User: The target is UPF0122 protein CPR_1686 from Clostridium perfringens.

Target sequence: MENRFEISMLIDYYGTLLTEKQFNVMTLYYNEDLSLAEIAEINKTSRQAIYDLIKRCSKQLHSYDEKLKLSKKVDKRYRIKEELMAELNKNSNLDEDIKKYIDEKLEEIINA

Starting minibinder: SKPLTPAEAKLAKELRERMKEIFAAIEKVIQKIKEAGNEGKEKIFRMLLSRKKDFMERNKDNPKRLLRQEANAKLYLVFVQNALAAQ

Predicted structure:
């Protein structure tokens, strides 16, 4: 079964590589759970046209991820952050505000 | 747009209550993913859960959409359960 939740994550990673129309349709379908009929009505087209667009965009997103590996890289970046924060939390001399600042900055780096 | 009939309002309320129970179950699984040491998946899965909660609220008076959203929430619970089992 095609996993719609993995596609939702791919939209987050690669949505800027889609056209505005493609991005809006994919978001309505995968993130907002609108039916093909509802999306077709909004776009003033047929259900089949919307289905074909969604199917094509899903293939594009998977192709982007096969080449760029962002889903795997983000997972790895979070594992590295977790290891670093665990080591910092062993250090009783560090201010909790500094630990929080570091955590926030690592989060910004991972999502940049 | 037309206001909901009493039957539609009752269905929408029941769907929202059932979805909240499903969301709570998903939250428990996501917490176990965090405890298993996978912060990356935990944060992504929480972000997706937060979106589903937002969509439920935005559609709180639309039983056709809520019915579909409930079905998708059940599938999401299975998805996060499978992700935990793969840890």
């Amino acid at each position: 079964m095609e996993n719609r939740f993995e596609i939702s994550m791919l939209i987050d990673y690669y949505g800027t590589l889609l056209t505005e129309k493609q991005f809006n349709v994919m978001t309505l379908y995968y993130n907002e759970d609108l039916s093909l009929a509802e999306i077709a009505e909004i776009n003033k087209t047929s259900r089949q046209a919307i289905y074909d667009l969604i199917k094509r965009c899903s293939k594009q997103l998977h192709s982007y991820d096969e080449k760029l590996k962002l889903s795997k890289k983000v997972d790895k970046r979070y594992r590295i952050k977790e290891e670093l924060m665990a080591e910092l939390n062993k250090n009783s001399n560090l201010d909790e505000d500094i630990k929080k600042y570091i955590d926030e900055k690592l989060e910004e780096i991972i999502n940049a | 747009s037309k206001p909901l009939t009493p039957a539609e309002a009752k269905l929408a309320k029941e769907l929202r209550e059932r979805m909240k129970e499903i969301f709570a179950a998903i939250e428990k699984v996501i917490q176990k993913i965090k405890e298993a040491g996978n912060e990356g998946k935990e944060k992504i899965f929480r972000m997706l859960l937060s979106r589903k909660k937002d969509f439920m609220e935005r559609n709180k008076d639309n039983p056709k959409r809520l019915l579909r959203q409930e079905a998708n929430a059940k599938l999401y619970l299975v998805f996060v359960q499978n992700a935990l089992a793969a840890q």

How does this design sit on the target?

Expert: It uses its second and third helices. All structures and binding effects here are computed predictions, not measurements.

Binder I44, F45 and L48 gather around target M9, while binder L75, Y76 and F79 cover target F5. Around this nonpolar centre, binder K43, R51, K52 and R58 form salt bridges with target E107, D12, D33 and E32, respectively. Binder R65 and R68 both pair with target E38.

Each swap is made on the template, meaning the best design so far.

User: Is K41A+R51H a favourable change for binding?

Expert: No, it is predicted to be very unfavourable. In the template's helix 2, K41 only grazes target D75, whereas R51 pairs with target D12. Histidine is shorter and mostly uncharged, so losing that pair is a plausible cause, but the design has no reliable pose and the swaps cannot be separated.

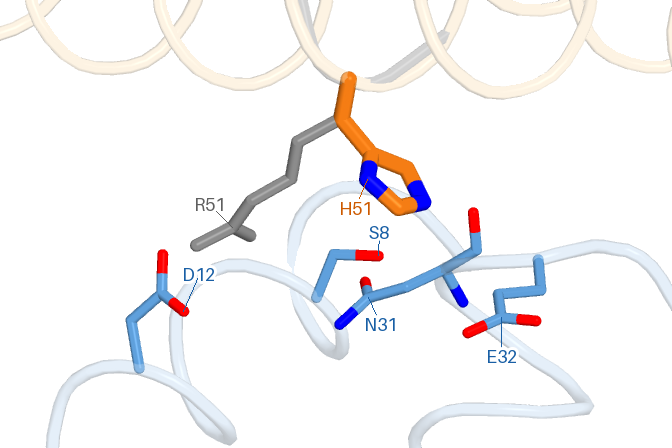
R51H laid onto the template's pose near target S8, D12, N31 and E32, with the old side chain gray, the new one orange and target residues blue. Here and below, any dashes link polar atoms that lie close in one sampled model; a bond that most other predictions lack is treated as absent in the text.

User: Suppose R65E is present. Is the binder better or poorer?

Expert: Much poorer, by prediction. R65 on helix 3 lies against target L34 and pairs with target E38. Glutamate would probably repel that acid, though the new contacts cannot be modelled with confidence.

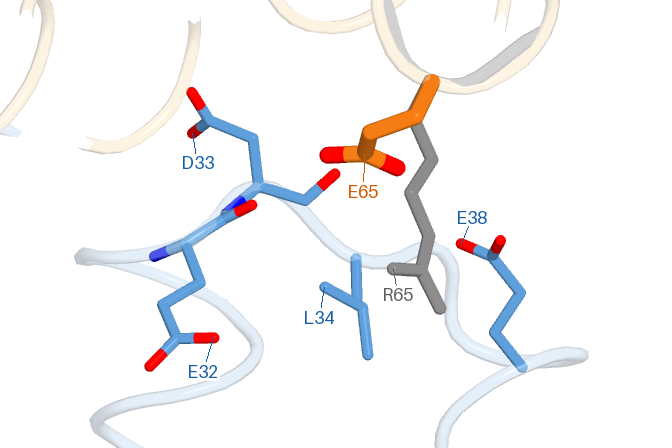
R65E laid onto the template's pose near target L34 and E38.

User: Is I44M worth making?

Expert: Probably, yes: a large gain in binding is predicted, and this design becomes the template. On helix 2, methionine keeps isoleucine's contact with target M9 and also reaches target Y13, suggesting that a longer, flexible chain fits this patch better. Elsewhere, binder N72 gains a hydrogen bond to target R4, and binder R58 loses its salt bridge.

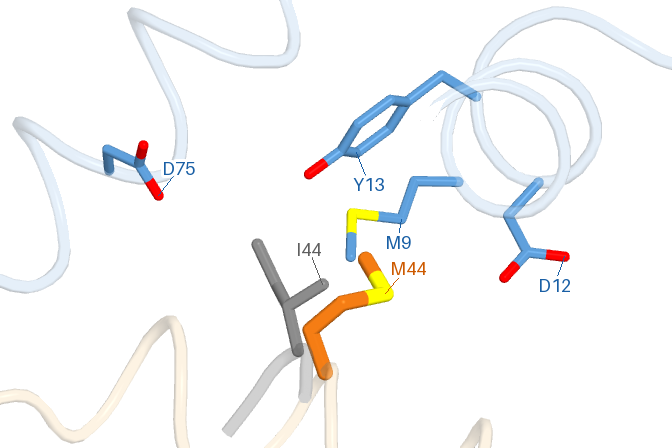
I44M beside target M9 and Y13.

User: Does F55Y+Y76W improve binding?

Expert: No, a regression is predicted. Binder position 55 still rests on target N31 and E32, and position 76 on target F5. The larger rings may disturb their neighbours: despite new polar contacts elsewhere, binder F45 leaves target M9 and binder K52 leaves target F5.

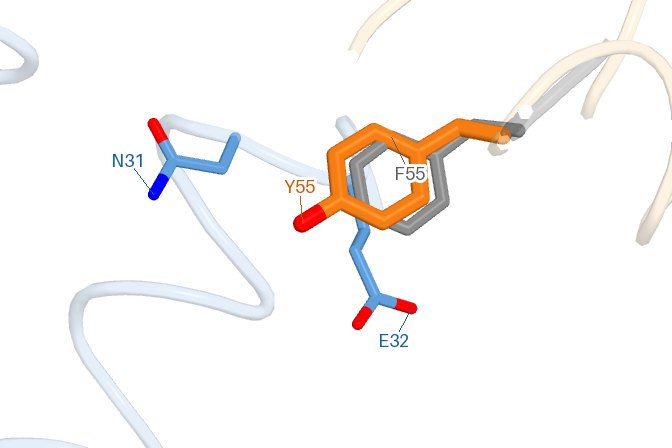
F55Y beside target N31 and E32.

User: How does Y76F+F79Y rank against the template?

Expert: Above it in predicted binding, so both helix 3 swaps carry forward. F76 stays on target F5 without the hydroxyl. Y79 keeps target N3 and F5, gives up target M9 and hydrogen-bonds to target E6. On helix 2, M47 replaces F45 against target M9, and M44 loses target Y13. The new hydrogen bond may help, but neither swap is isolated.

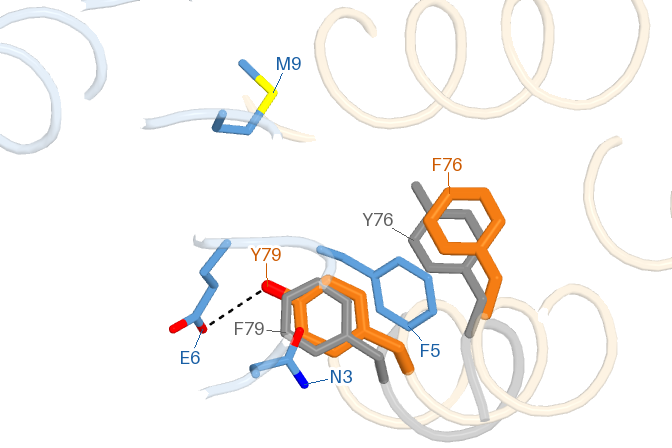
F79Y and Y76F beside target N3, F5, E6 and M9.

User: Is F55R a favourable swap?

Expert: No, it is predicted to be unfavourable. The ring lying on target N31 and E32 gives way to an arginine that bonds to the backbone of target N31 and pairs with target D33. These contacts do not explain the decline, although binder K52 already pairs with that aspartate and the two positive charges may compete.

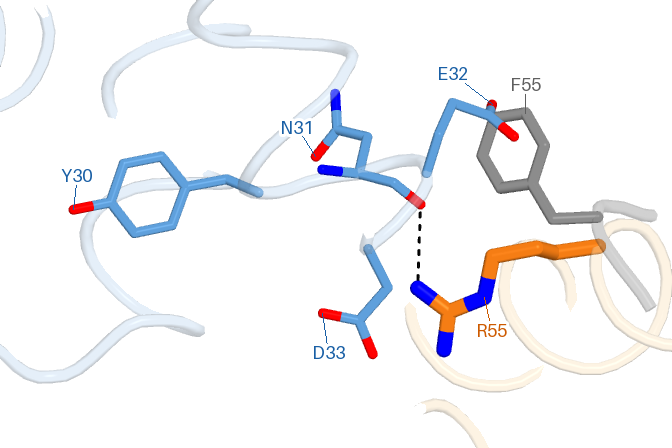
F55R beside target N31, E32 and D33.

User: Suppose the binder carries L75P. What happens to binding?

Expert: It is predicted to fall sharply. Leucine sits against target F5, which proline hardly reaches. Proline also lacks a backbone NH and may distort helix 3, consistent with binder Y79 losing its hydrogen bond to target E6.

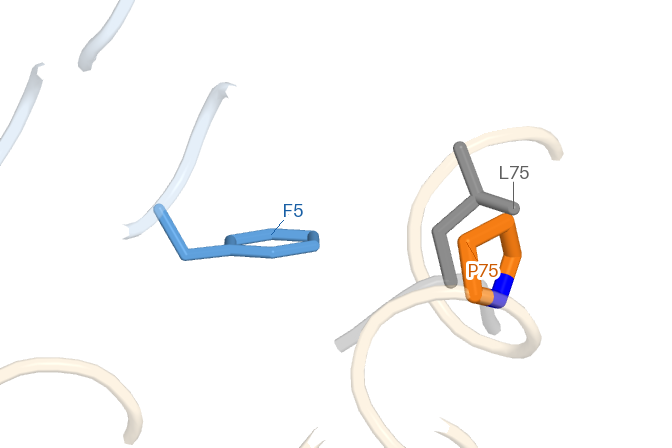
L75P beside target F5.

User: What about G40W+F55R? Worth it?

Expert: Probably not; binding is predicted to fall. G40 on helix 2 scarcely meets the target, while tryptophan spreads over target V74, D75 and Y78. Binder R55 again replaces ring packing with bonds to target N31 and D33. The added surface apparently does not offset a swap that is unfavourable alone.

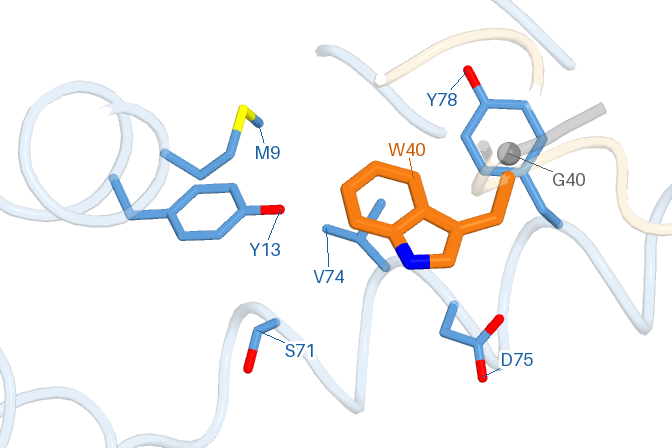
G40W beside target V74, D75 and Y78.

User: Is G40S+R68N an improvement?

Expert: No, a large regression is predicted. Serine adds a hydrogen bond to target D75 and contact with target Y78. On helix 3, asparagine keeps arginine's bond to the backbone of target D33, but loses target L34, S35 and the E38 salt bridge. The lost reach and charge seem the likelier cause.

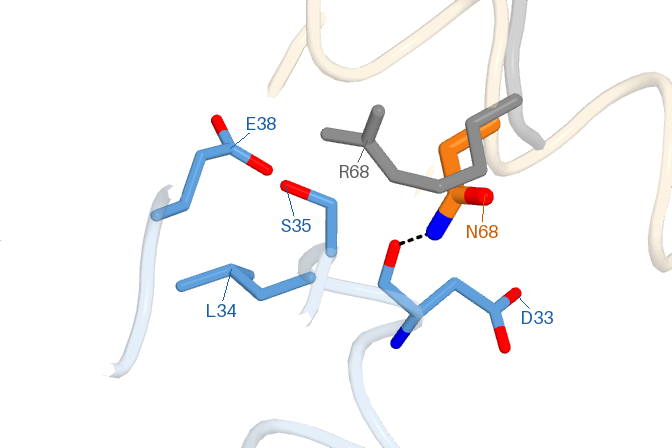
R68N beside target D33, L34, S35 and E38.

User: Where does K52M+F55R rank?

Expert: Above the template in predicted binding, and it takes over that role. Methionine preserves lysine's contact with target F5 but drops the salt bridge to target D33. R55, about a turn along helix 2, makes that bridge instead and bonds to the backbone of target N31. Since F55R alone is unfavourable, its value depends on position 52, perhaps because a neutral neighbour removes the competing charge.

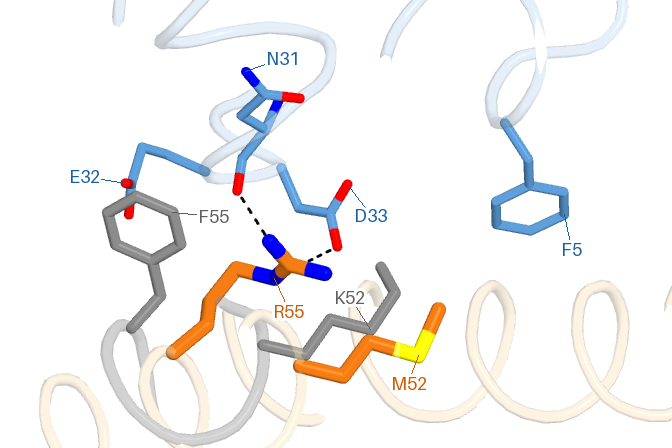
F55R and K52M beside target F5, N31, E32 and D33.

User: Is E39K+Y79T favourable for binding?

Expert: No, the prediction is strongly unfavourable. E39 on helix 2 touches target Y78 and pairs with target K81; lysine loses both, although nearby target acids might seem to suit it. Threonine touches target M1 and F5 but lacks tyrosine's hydrogen bond to target E6. Either loss could matter.

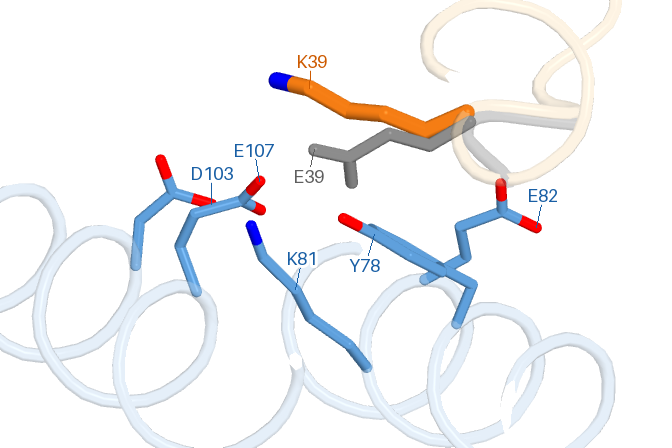
E39K beside target Y78, K81 and E82.

User: Suppose M52R+R58D is present. Better or poorer?

Expert: Far poorer, as modelled. R52 stays on target F5 and pairs with target D33, but it approaches the positive target R4, and binder R55 loses its own bridge. Binder R58 pairs with target E32 in this template, whereas aspartate finds no lasting partner. Both swaps plausibly upset the charge matching.

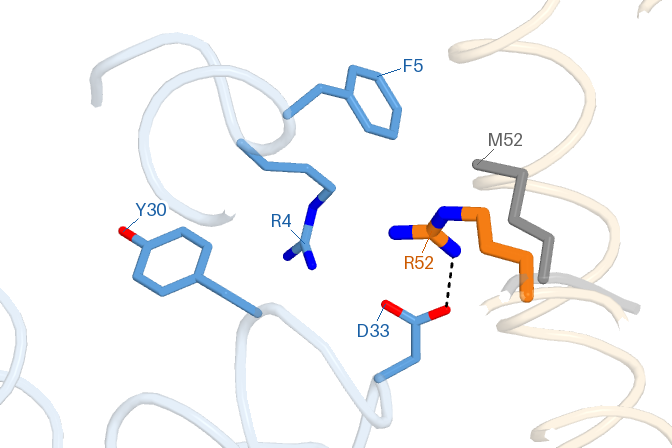
M52R beside target R4, F5 and D33.

User: Is K43N worth including?

Expert: Probably not; weaker binding is expected. This helix 2 position trades a salt bridge with target E107 for hydrogen bonds to target Y78 and E107. The charge pair appears more valuable, even with the positive target K81 nearby.

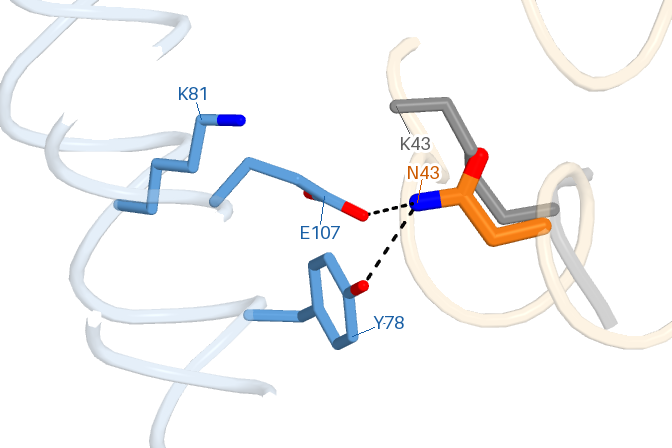
K43N beside target Y78, K81 and E107.

User: Does N72D improve binding?

Expert: No, a large regression is predicted. N72 on helix 3 touches target R4 and hydrogen-bonds to target D33. Aspartate gains a salt bridge with the former but cannot donate that hydrogen bond, and repulsion from the latter probably outweighs the gain.

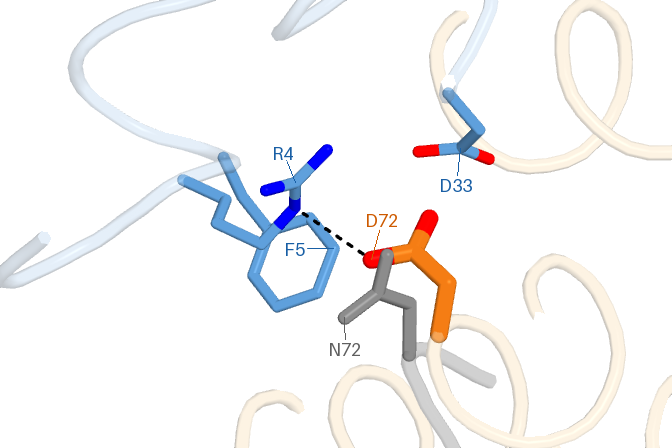
N72D beside target R4, F5 and D33.

User: How does R51N compare with the template?

Expert: It ranks far below in predicted binding. The salt bridge to target D12 disappears, and the short, neutral asparagine makes no stable contact. With no other swap involved, this points to that pair as an anchor for helix 2.

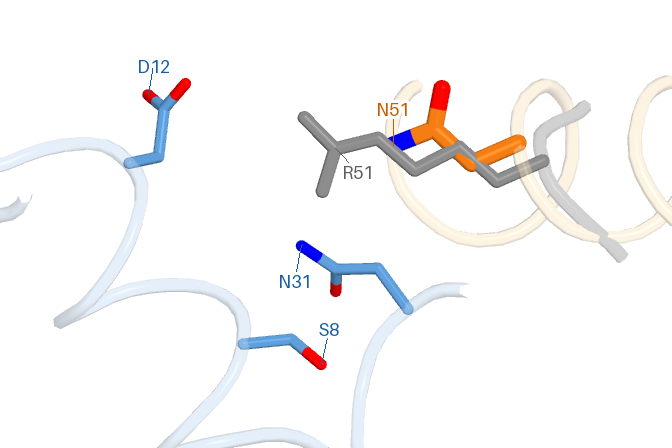
R51N beside target S8, D12 and N31.

User: Is L48V+R55D a favourable change?

Expert: No, it is predicted to be very unfavourable, and no dependable pose emerges. Judging from the template, valine may fall short of target M9, which leucine touches, while aspartate would face target E32 and D33 with the same charge as theirs.

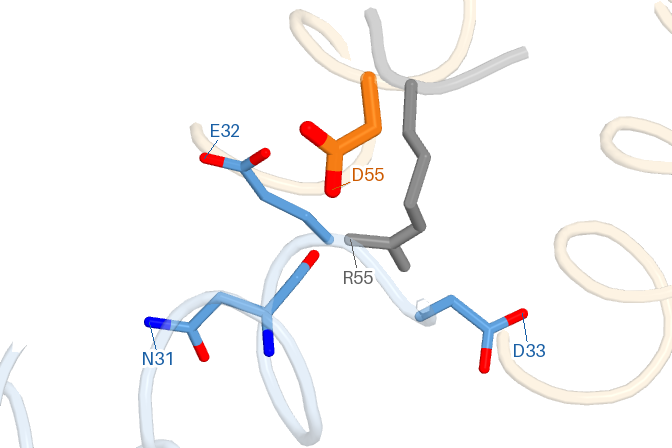
R55D beside target N31, E32 and D33.

User: Suppose the design has M52Q+F76Y. How does it fare?

Expert: Poorer binding is predicted. Both original residues contact target F5. Tyrosine still does, but the polar glutamine only brushes it, and binder Q69 loses contact with target D33. Thinner nonpolar cover of the target ring is a possible cause, though either swap may contribute.

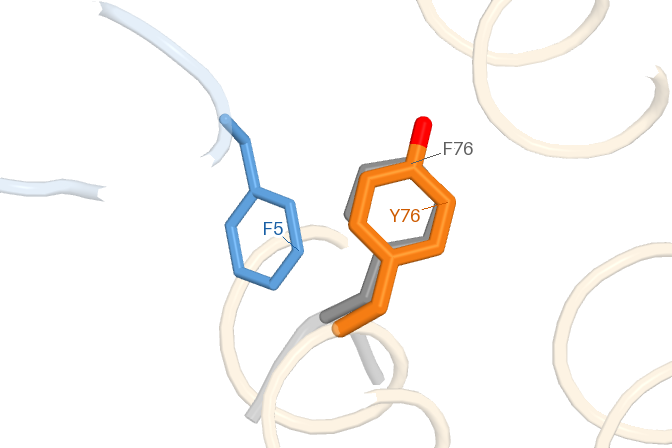
F76Y beside target F5.

User: Is E39Y+R51T worth making?

Expert: Probably not; binding is predicted to drop steeply. Tyrosine retains only contact with target E82, and threonine just skims target N31. The salt bridges to target K81 and D12 both vanish, and R51N suggests that losing the latter is costly by itself.

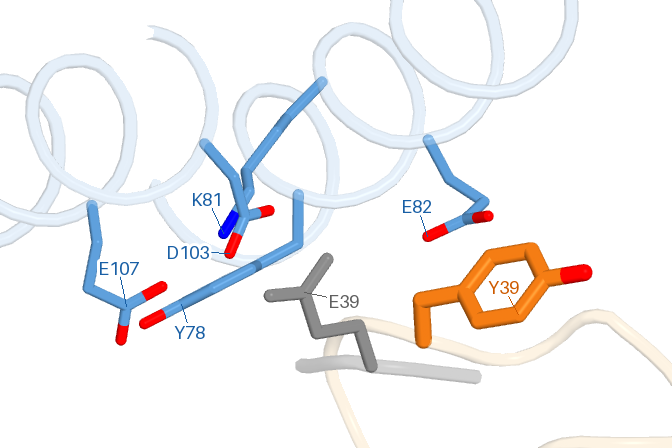
E39Y beside target Y78, K81 and E82.

User: Which design ranks highest overall?

Expert: The one carrying I44M+K52M+F55R+Y76F+F79Y. Its predicted binding is far better than the starting design's, and its interface is modelled with confidence.

Its sequence: SKPLTPAEAKLAKELRERMKEIFAAIEKVIQKIKEAGNEGKEKMFRMLLSRMKDRMERNKDNPKRLLRQEANAKLFLVYVQNALAAQ

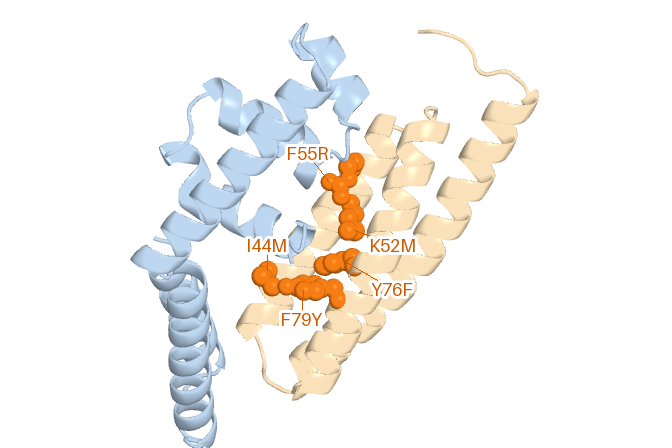
The whole final complex, with the target pale blue, the binder pale orange and side chains that differ from the start as orange spheres.

User: What does this target want from a binder?

Expert: The predictions favour nonpolar cover of two target residues: M9 by binder M44, M47 and L48, and F5 by binder M52, L75, F76 and Y79, the last also hydrogen-bonding to target E6.

Around that centre, they favour long positive side chains facing acids: binder K43, R51, R55, R58 and R65 against target E107, D12, D33, E32 and E38, respectively. Single swaps support R51 and R65 most strongly. The best design also keeps binder R68 along the target's D33 loop, binder E39 opposite target K81, and a neutral hydrogen-bond donor at binder position 72.

On the binder, they argue against proline at 75, acids at 65 or 72, shortening the salt-bridging side chains, and positive charges at both 52 and 55. Arginine at 55 is favoured when methionine sits at 52.